Engineer: The target is a bacterial HTH arsR-type domain-containing protein: MTIDLELTPKQKRPAGERCCEPVVYPDVDREQAIRLAEVAKALGDPIRLQLVDVLRRHAGKVCVCELVPLFDVSQPTLSHHLKKLRDAGLVDSERRGLWAYYYVLPHALGELGAWLR

The starting design is an 82-residue minibinder: SEIEEVKQALIRIIQFIIEKGRKRLPKGTLAFGKDVVKKLEENEGSREDLRALAAFALEYVNRHPFLGEEVKRQVLDARRRL

Predicted starting complex, target first:
């Protein structure tokens, strides 16, 4: 039994190639990296991920009346999470009379999704 | 007015849900119900505000049968009047 300790190929590299290929410059420029980082930070919480999941699957705008009962947190805590999502451009709200209605903004999610593909 | 009567009916319904749900519903939900009552007491509220609330109340009662059929009938009646 023979053990191959090189960890190199099998399908060997084309003739003439060096051992290590140079790294390339990032495709994401600084401004896009800042935007994507802010979106990622906003999604870096289980409740905020679930809020976006609920909102992005809903055909219309969702009243805060429907959102609060879905989570086992206080309304001020939920409002804090929604504010973080709004500040990152992931959701927005509008007030219709007494109630706030929330909905997903597609651009930030679309930009993140495109980058991850 | 009829709108004010329906508003008062919705307040009573939410207060009933809070009381009957004190030991069964999450604390955040109970606190939210109290906030809704306060908001309705402090504001006139449009017919559309009350319609939205009645629709959500109906969905909530349907998902929690322990609240009983009488409260469901009261929500349906309030909704019809809006």
């Amino acid at each position: 039994m023979t053990i191959d300790l090189e960890l190199t190929p099998k399908q060997k590299r084309p003739a003439g190639e060096r051992c290590c290929e140079p790294v390339v410059y990032p495709d994401v420029d600084r401004e896009q990296a800042i935007r994507l980082a802010e979106v990622a930070k906003a999604l870096g919480d289980p409740i905020r991920l679930q809020l976006v999941d609920v909102l992005r699957r809903h055909a219309g705008k969702v009243c805060v009346c429907e959102l609060v009962p879905l989570f086992d947190v206080s309304q001020p805590t939920l409002s804090h999470h929604l504010k973080k999502l709004r500040d990152a451009g992931l959701v927005d709200s509008e007030r219709r009379g007494l109630w706030a209605y929330y909905y997903v903004l597609p651009h930030a999610l679309g930009e993140l999704g495109a980058w991850l593909r | 007015s009829e709108i004010e009567e329906v508003k008062q009916a919705l307040i009573r319904i939410i207060q009933f849900i809070i009381e009957k749900g004190r030991k069964r519903l999450p604390k955040g939900t109970l606190a939210f119900g109290k906030d809704v009552v306060k908001k309705l007491e402090e504001n006139e509220g449009s017919r559309e505000d009350l319609r939205a609330l009645a629709a959500f109340a109906l969905e909530y009662v349907n998902r929690h049968p322990f609240l009983g059929e009488e409260v469901k009938r009261q929500v349906l009646d309030a909704r019809r009047r809006l």

How does it sit?

Analyst: All structures and outcomes here are computed predictions, with no laboratory measurement behind them. On binder helix 2, Phe32 rests against target Cys65, Val68 and Gln75, while Val36 and Lys39 meet target Trp99. Binder Lys39 and Asn43 reach target Leu98. Helix 3 runs from Asp49 and Leu53, beside target Trp99, through Phe56, on target Cys63, Cys65 and Glu66, to Tyr60, on target Pro69.

Engineer: With that design as the current lead, what does the binder mutation Val75→Leu do?

Analyst: Val75, in helix 4, has no steady target contact. The mutation is predicted to be damaging, and the binder's placement becomes uncertain. The contacts don't explain why.

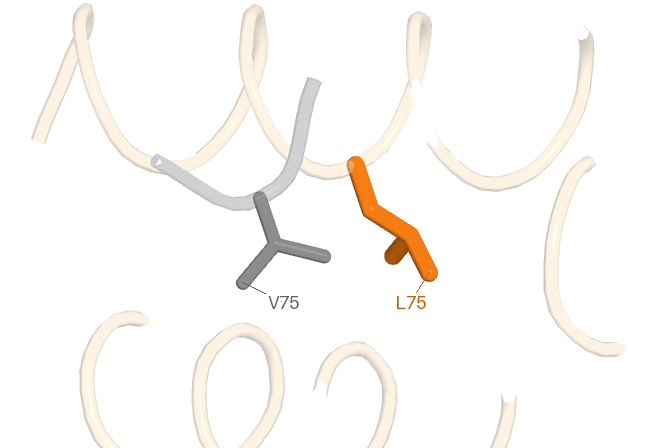
Val75→Leu, with the old side chain gray and the new one orange; target residues, blue in close-ups, are too distant to appear. Each close-up shows one of several predicted models, with close polar atoms joined by dashes; the text follows the consensus of the predictions, so the two can differ.

Engineer: And Phe32→Leu, at the contact with target Cys65, Val68 and Gln75?

Analyst: That is a large predicted loss, with no reliable binding arrangement. Leucine keeps the hydrophobic character but probably cannot cover the same surface as the ring.

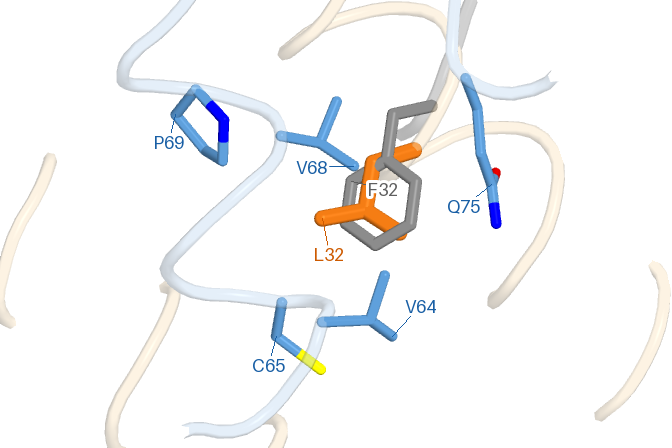
Phe32→Leu laid onto the earlier design's pose, near target Cys65, Val68 and Gln75.

Engineer: What about Gly28→Thr in helix 2?

Analyst: Gly28 just grazes target Val68, Val73 and Ser74. Predicted affinity is lower with threonine, and the complex is poorly defined. There may be little room for a side chain here.

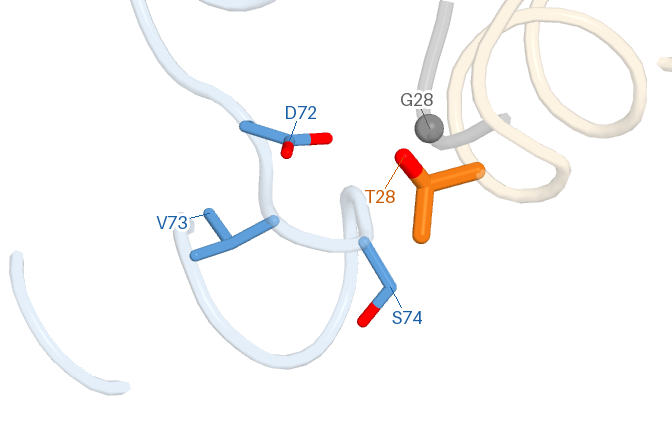
Gly28→Thr beside target Asp72, Val73 and Ser74.

Engineer: How does Phe32→His fare?

Analyst: This again replaces the ring lying on target Cys65, Val68 and Gln75. It is expected to reduce affinity, and no dependable pose emerges. Histidine is aromatic but smaller and more polar, so the patch seems to prefer both bulk and hydrophobicity.

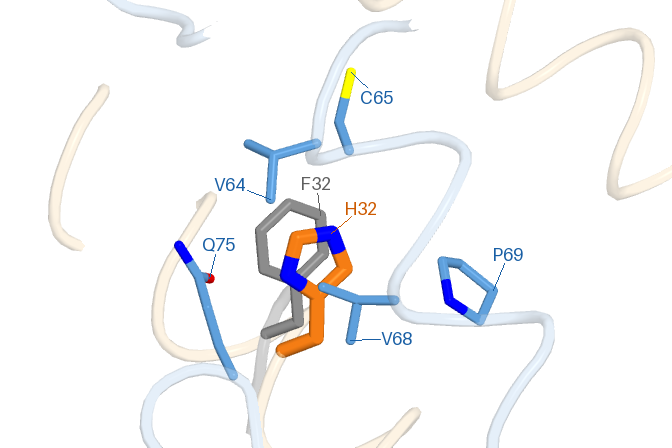
Phe32→His with target Cys65, Val68 and Gln75.

Engineer: The next round combines Gly28→Met, Thr29→Ile and Asp49→Ala. What happens?

Analyst: Gly28 skims target Val68, Val73 and Ser74, and Thr29 skims target Pro69. Asp49 lies against target Gly97 and Leu98, hydrogen-bonding to the Leu98 backbone and, through its own backbone, to target Trp99. The modelled interface deteriorates sharply, leaving the docking unresolved. Crowding at 28 or lost polar bonding at 49 could be responsible, but the effects aren't separated.

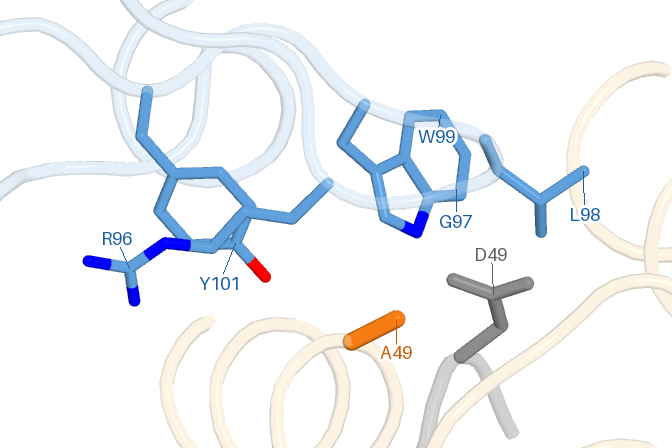
Asp49→Ala near target Gly97, Leu98 and Trp99.

Engineer: And Leu53→Lys, where helix 3 leans on target Trp99?

Analyst: Predicted affinity is far lower, and the binder cannot be placed with confidence. Partly burying a charge beside the tryptophan is probably costly. The starting design is still the current lead.

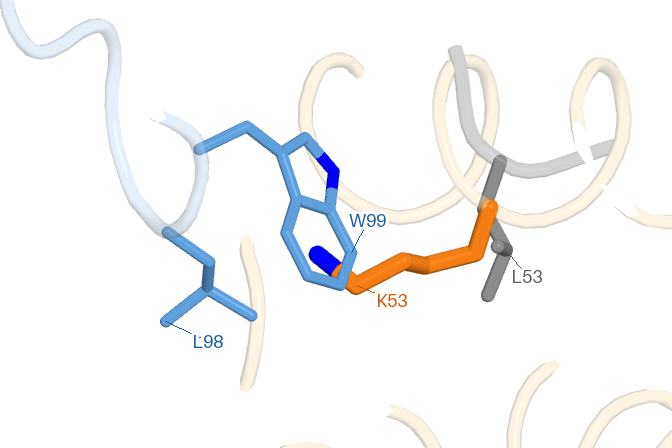
Leu53→Lys superimposed on the earlier design's pose, beside target Leu98 and Trp99.

Engineer: What follows from Tyr60→Thr, at the contact with target Pro69?

Analyst: A large predicted gain makes this the current lead. Thr60 only brushes that proline, but binder Glu48, Ala52 and Ala55 now meet target Arg96, Cys65 and Glu66, respectively. Removing the bulky ring may let helix 3 settle closer.

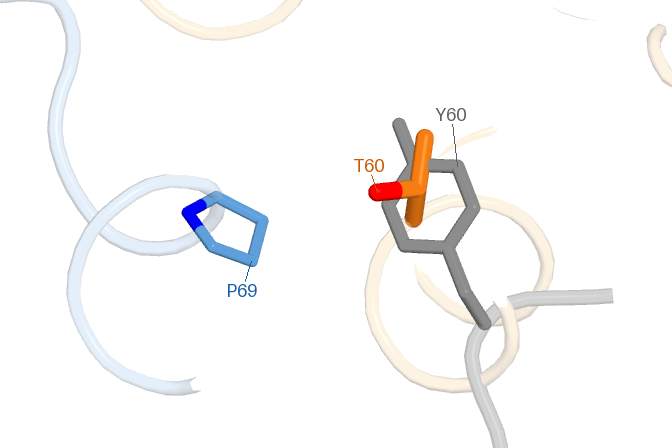
Tyr60→Thr next to target Pro69.

Engineer: What about its neighbour, Glu59→Ile?

Analyst: Glu59 sits against target Pro69 and Leu70. The mutation is predicted to be advantageous and is carried forward. Ile59 keeps both contacts and adds target Glu66, while binder Phe32 gains target Val64. Isoleucine likely suits the nonpolar pair and removes a negative charge near the target's glutamate.

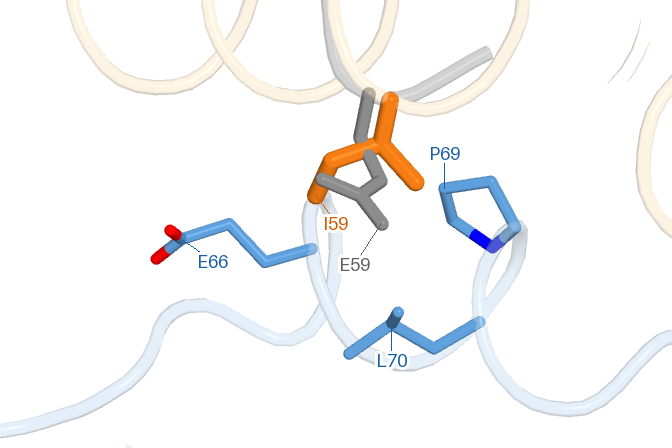
Glu59→Ile with target Glu66, Pro69 and Leu70.

Engineer: How do Asn43→Ala, Asp49→Leu and Arg63→Lys do together?

Analyst: Asn43, in a loop, touches target Leu98, and Asp49 hydrogen-bonds with target Leu98 and Trp99. Arg63, in helix 3, bonds to the backbone of target Pro69 and Leu70. The combination is predicted to be severely damaging and is dropped. Lys63 keeps its bonds, but Ala43 loses contact and Leu49 retains only packing against target Trp99. Losing the hold around target Leu98 is the likely cause, though no mutation is isolated.

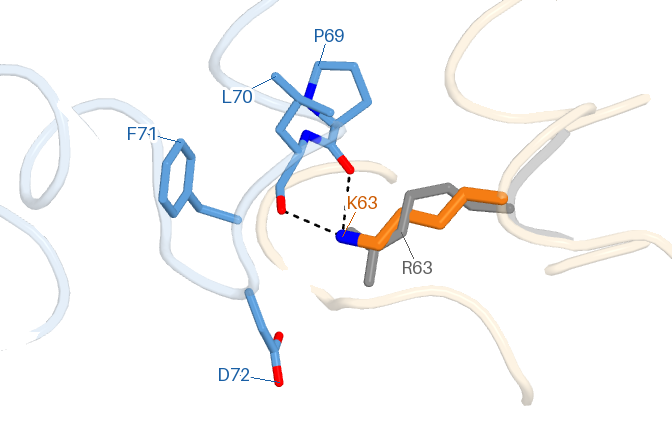
Arg63→Lys beside target Pro69, Leu70, Phe71 and Asp72.

Engineer: And Thr29→Ile, Ala52→Pro and Leu53→Val?

Analyst: In the current lead, Thr29 grazes target Val68 and Pro69, Ala52 meets target Cys63 and Cys65, and Leu53 no longer has a steady contact. The modelled interface improves, so all three are kept. Ile29 packs against target Pro69, Pro52 adds target Trp99 to the two cysteines, and Val53 also reaches that tryptophan. Closer nonpolar packing plausibly explains the gain, which belongs to the set.

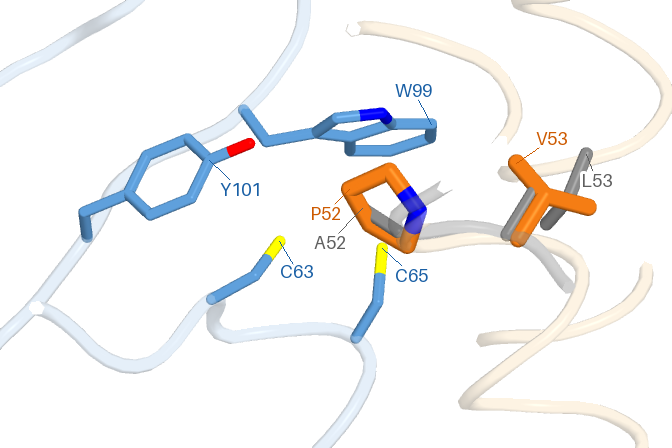
Ala52→Pro and Leu53→Val with target Cys63, Cys65, Trp99 and Tyr101.

Engineer: What does Arg63→Met do?

Analyst: Arg63 bonds to the backbone of target Pro69 and Leu70 and rests on that leucine. Predicted affinity is about the same, and the current lead stays. Met63 keeps only the packing, suggesting that these hydrogen bonds add little net benefit.

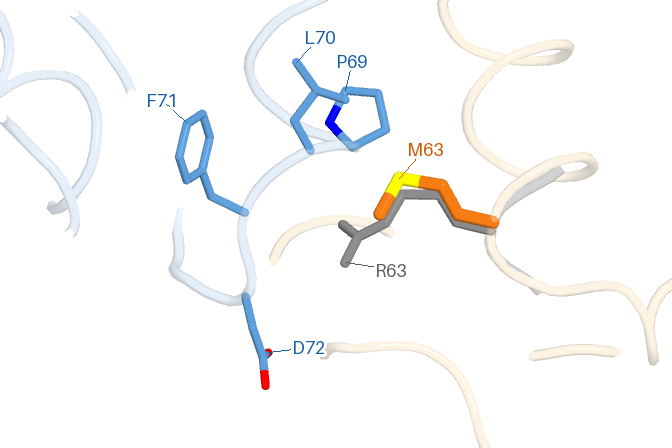
Arg63→Met near target Pro69 and Leu70.

Engineer: How about Ile29→Gln, Lys39→Met and Ile59→Phe?

Analyst: Ile29 contacts target Pro69, Lys39 target Trp99, and Ile59 target Glu66, Pro69 and Leu70. This round is a predicted loss and is set aside. Gln29 holds its contact and Met39 adds target Leu98, but Phe59 loses target Glu66. Binder Arg63 also loses its bond and packing with target Leu70. The larger ring may fit poorly, although the other mutations could contribute.

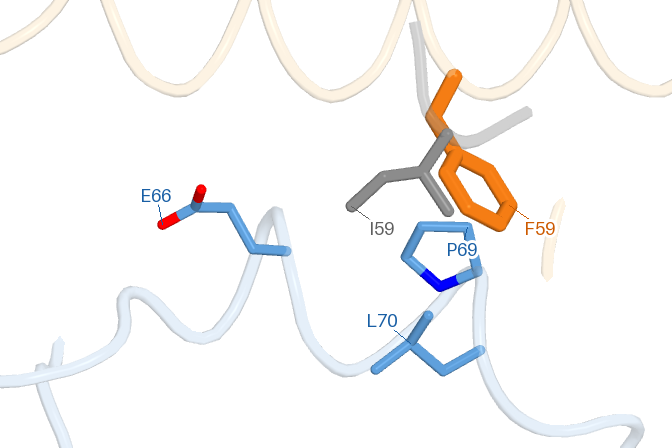
Ile59→Phe with target Glu66, Pro69 and Leu70.

Engineer: What comes of Ile29→Thr, Gly45→Pro and Pro52→Gly?

Analyst: Ile29 lies on target Pro69, the loop residue Gly45 has no stable contact, and Pro52 meets target Cys63, Cys65 and Trp99. The set is predicted to be tolerated, without displacing the current lead. Thr29 and Gly52 make only faint contact, Pro45 brushes target Leu98, and binder Phe32 gains target Trp99. Proline at 52 therefore looks dispensable, at least in this combination.

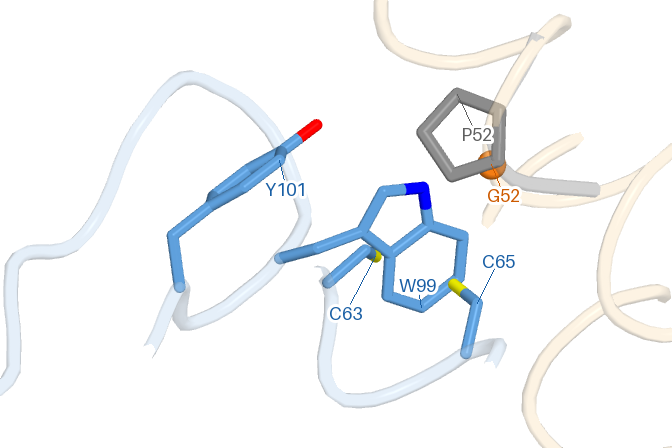
Pro52→Gly beside target Cys63, Cys65, Trp99 and Tyr101.

Engineer: And Ile29→Thr alone, at that contact with target Pro69?

Analyst: The modelled interface is about as good, so Ile29 stays. Threonine only skims target Val68 and Pro69, implying that close packing here matters little. That leaves Val53 as a plausible source of the earlier three-mutation gain, though this is indirect evidence.

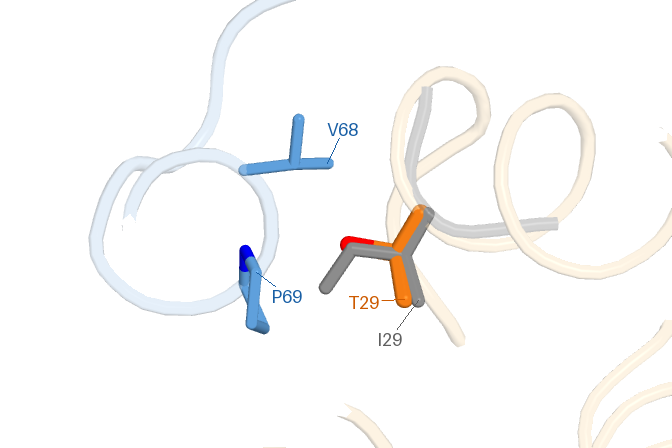
Ile29→Thr near target Val68 and Pro69.

Engineer: What about Gly45→Ile?

Analyst: Gly45 makes no lasting contact from its loop. Expected affinity is essentially unchanged, and glycine is retained. Ile45 scarcely reaches target Leu98, probably too lightly to matter.

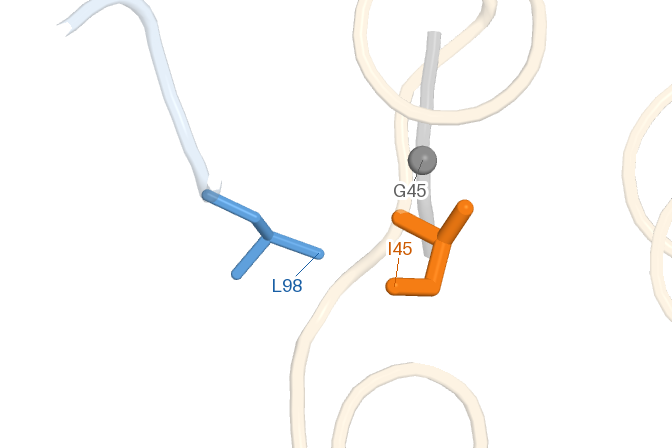
Gly45→Ile next to target Leu98.

Engineer: How do Lys39→Ile, Asn43→Thr and Phe56→Arg fare?

Analyst: Lys39 rests on target Trp99, Asn43 on target Leu98, and Phe56 on target Cys65 and Pro69. Together the mutations are expected to reduce affinity greatly, and none is kept. No trustworthy pose remains. A charge on the nonpolar surface under Phe56 is a likely problem, but its effect can't be separated from the others.

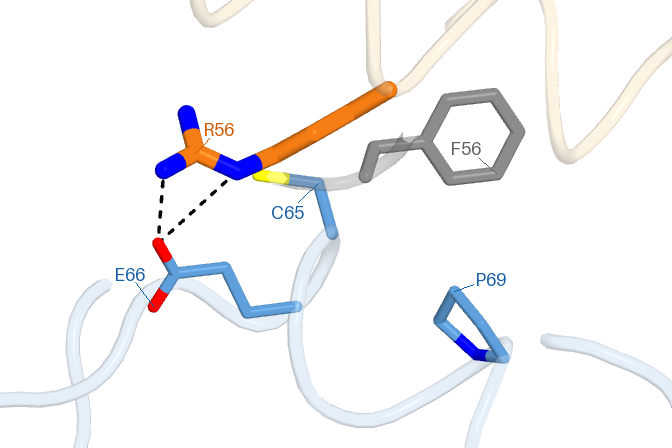
Phe56→Arg with target Cys65, Glu66 and Pro69.

Engineer: And Gln15→Glu?

Analyst: Gln15, in helix 1, has no consistent target contact. The mutation is predicted to be neutral, leaving the current lead in place. Glu15 makes no steady contact either, which presumably explains the result.

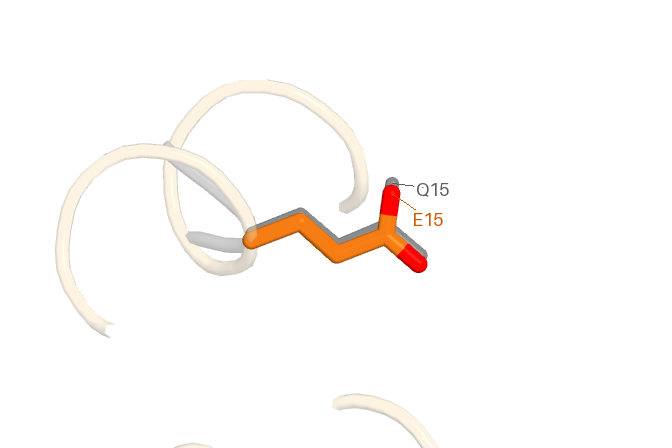
Gln15→Glu, with no target residue close enough to draw.

Engineer: Which variant ranks highest overall?

Analyst: The one carrying Thr29→Ile, Ala52→Pro, Leu53→Val, Glu59→Ile and Tyr60→Thr. Its interface is confidently modelled, and its predicted affinity is far higher than the starting design's. Its sequence is: SEIEEVKQALIRIIQFIIEKGRKRLPKGILAFGKDVVKKLEENEGSREDLRPVAAFALITVNRHPFLGEEVKRQVLDARRRL

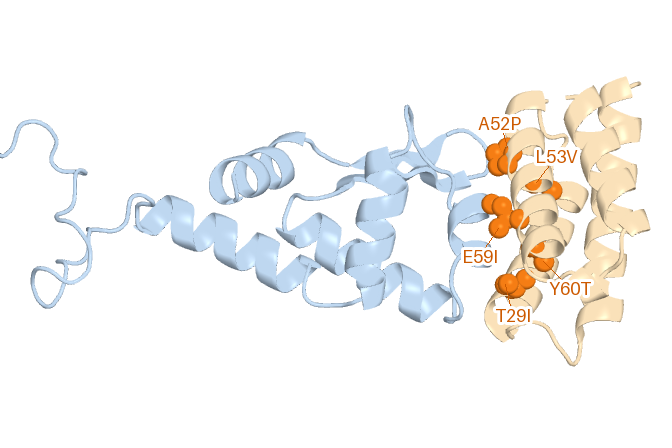
The whole final complex, with the target pale blue, the binder pale orange and side chains that differ from the start as orange spheres.

Engineer: What does this target want from a binder?

Analyst: The predictions favor nonpolar packing from helices 2 and 3. That means phenylalanine at binder position 32 against target Val64, Cys65, Val68 and Gln75, and isoleucine at 59 against target Glu66, Pro69 and Leu70. Position 60 does much better with compact threonine than with tyrosine, and 28 does best with glycine among the residues tried.

With less certainty, because mutations came in groups, they favor valine at 53 against target Trp99, phenylalanine at 56 over target Cys65 and Pro69, and binder Asn43 and the hydrogen-bonding Asp49 beside target Leu98. Binder positions 15, 29, 45, 52 and 63 appear more forgiving.

They disfavor a smaller or more polar side chain at binder position 32, lysine at 53 and, for unclear reasons, leucine at 75. Arginine at 56, phenylalanine at 59 and nonpolar replacements for Asp49 also warrant caution, since each appears only in combinations with a predicted loss.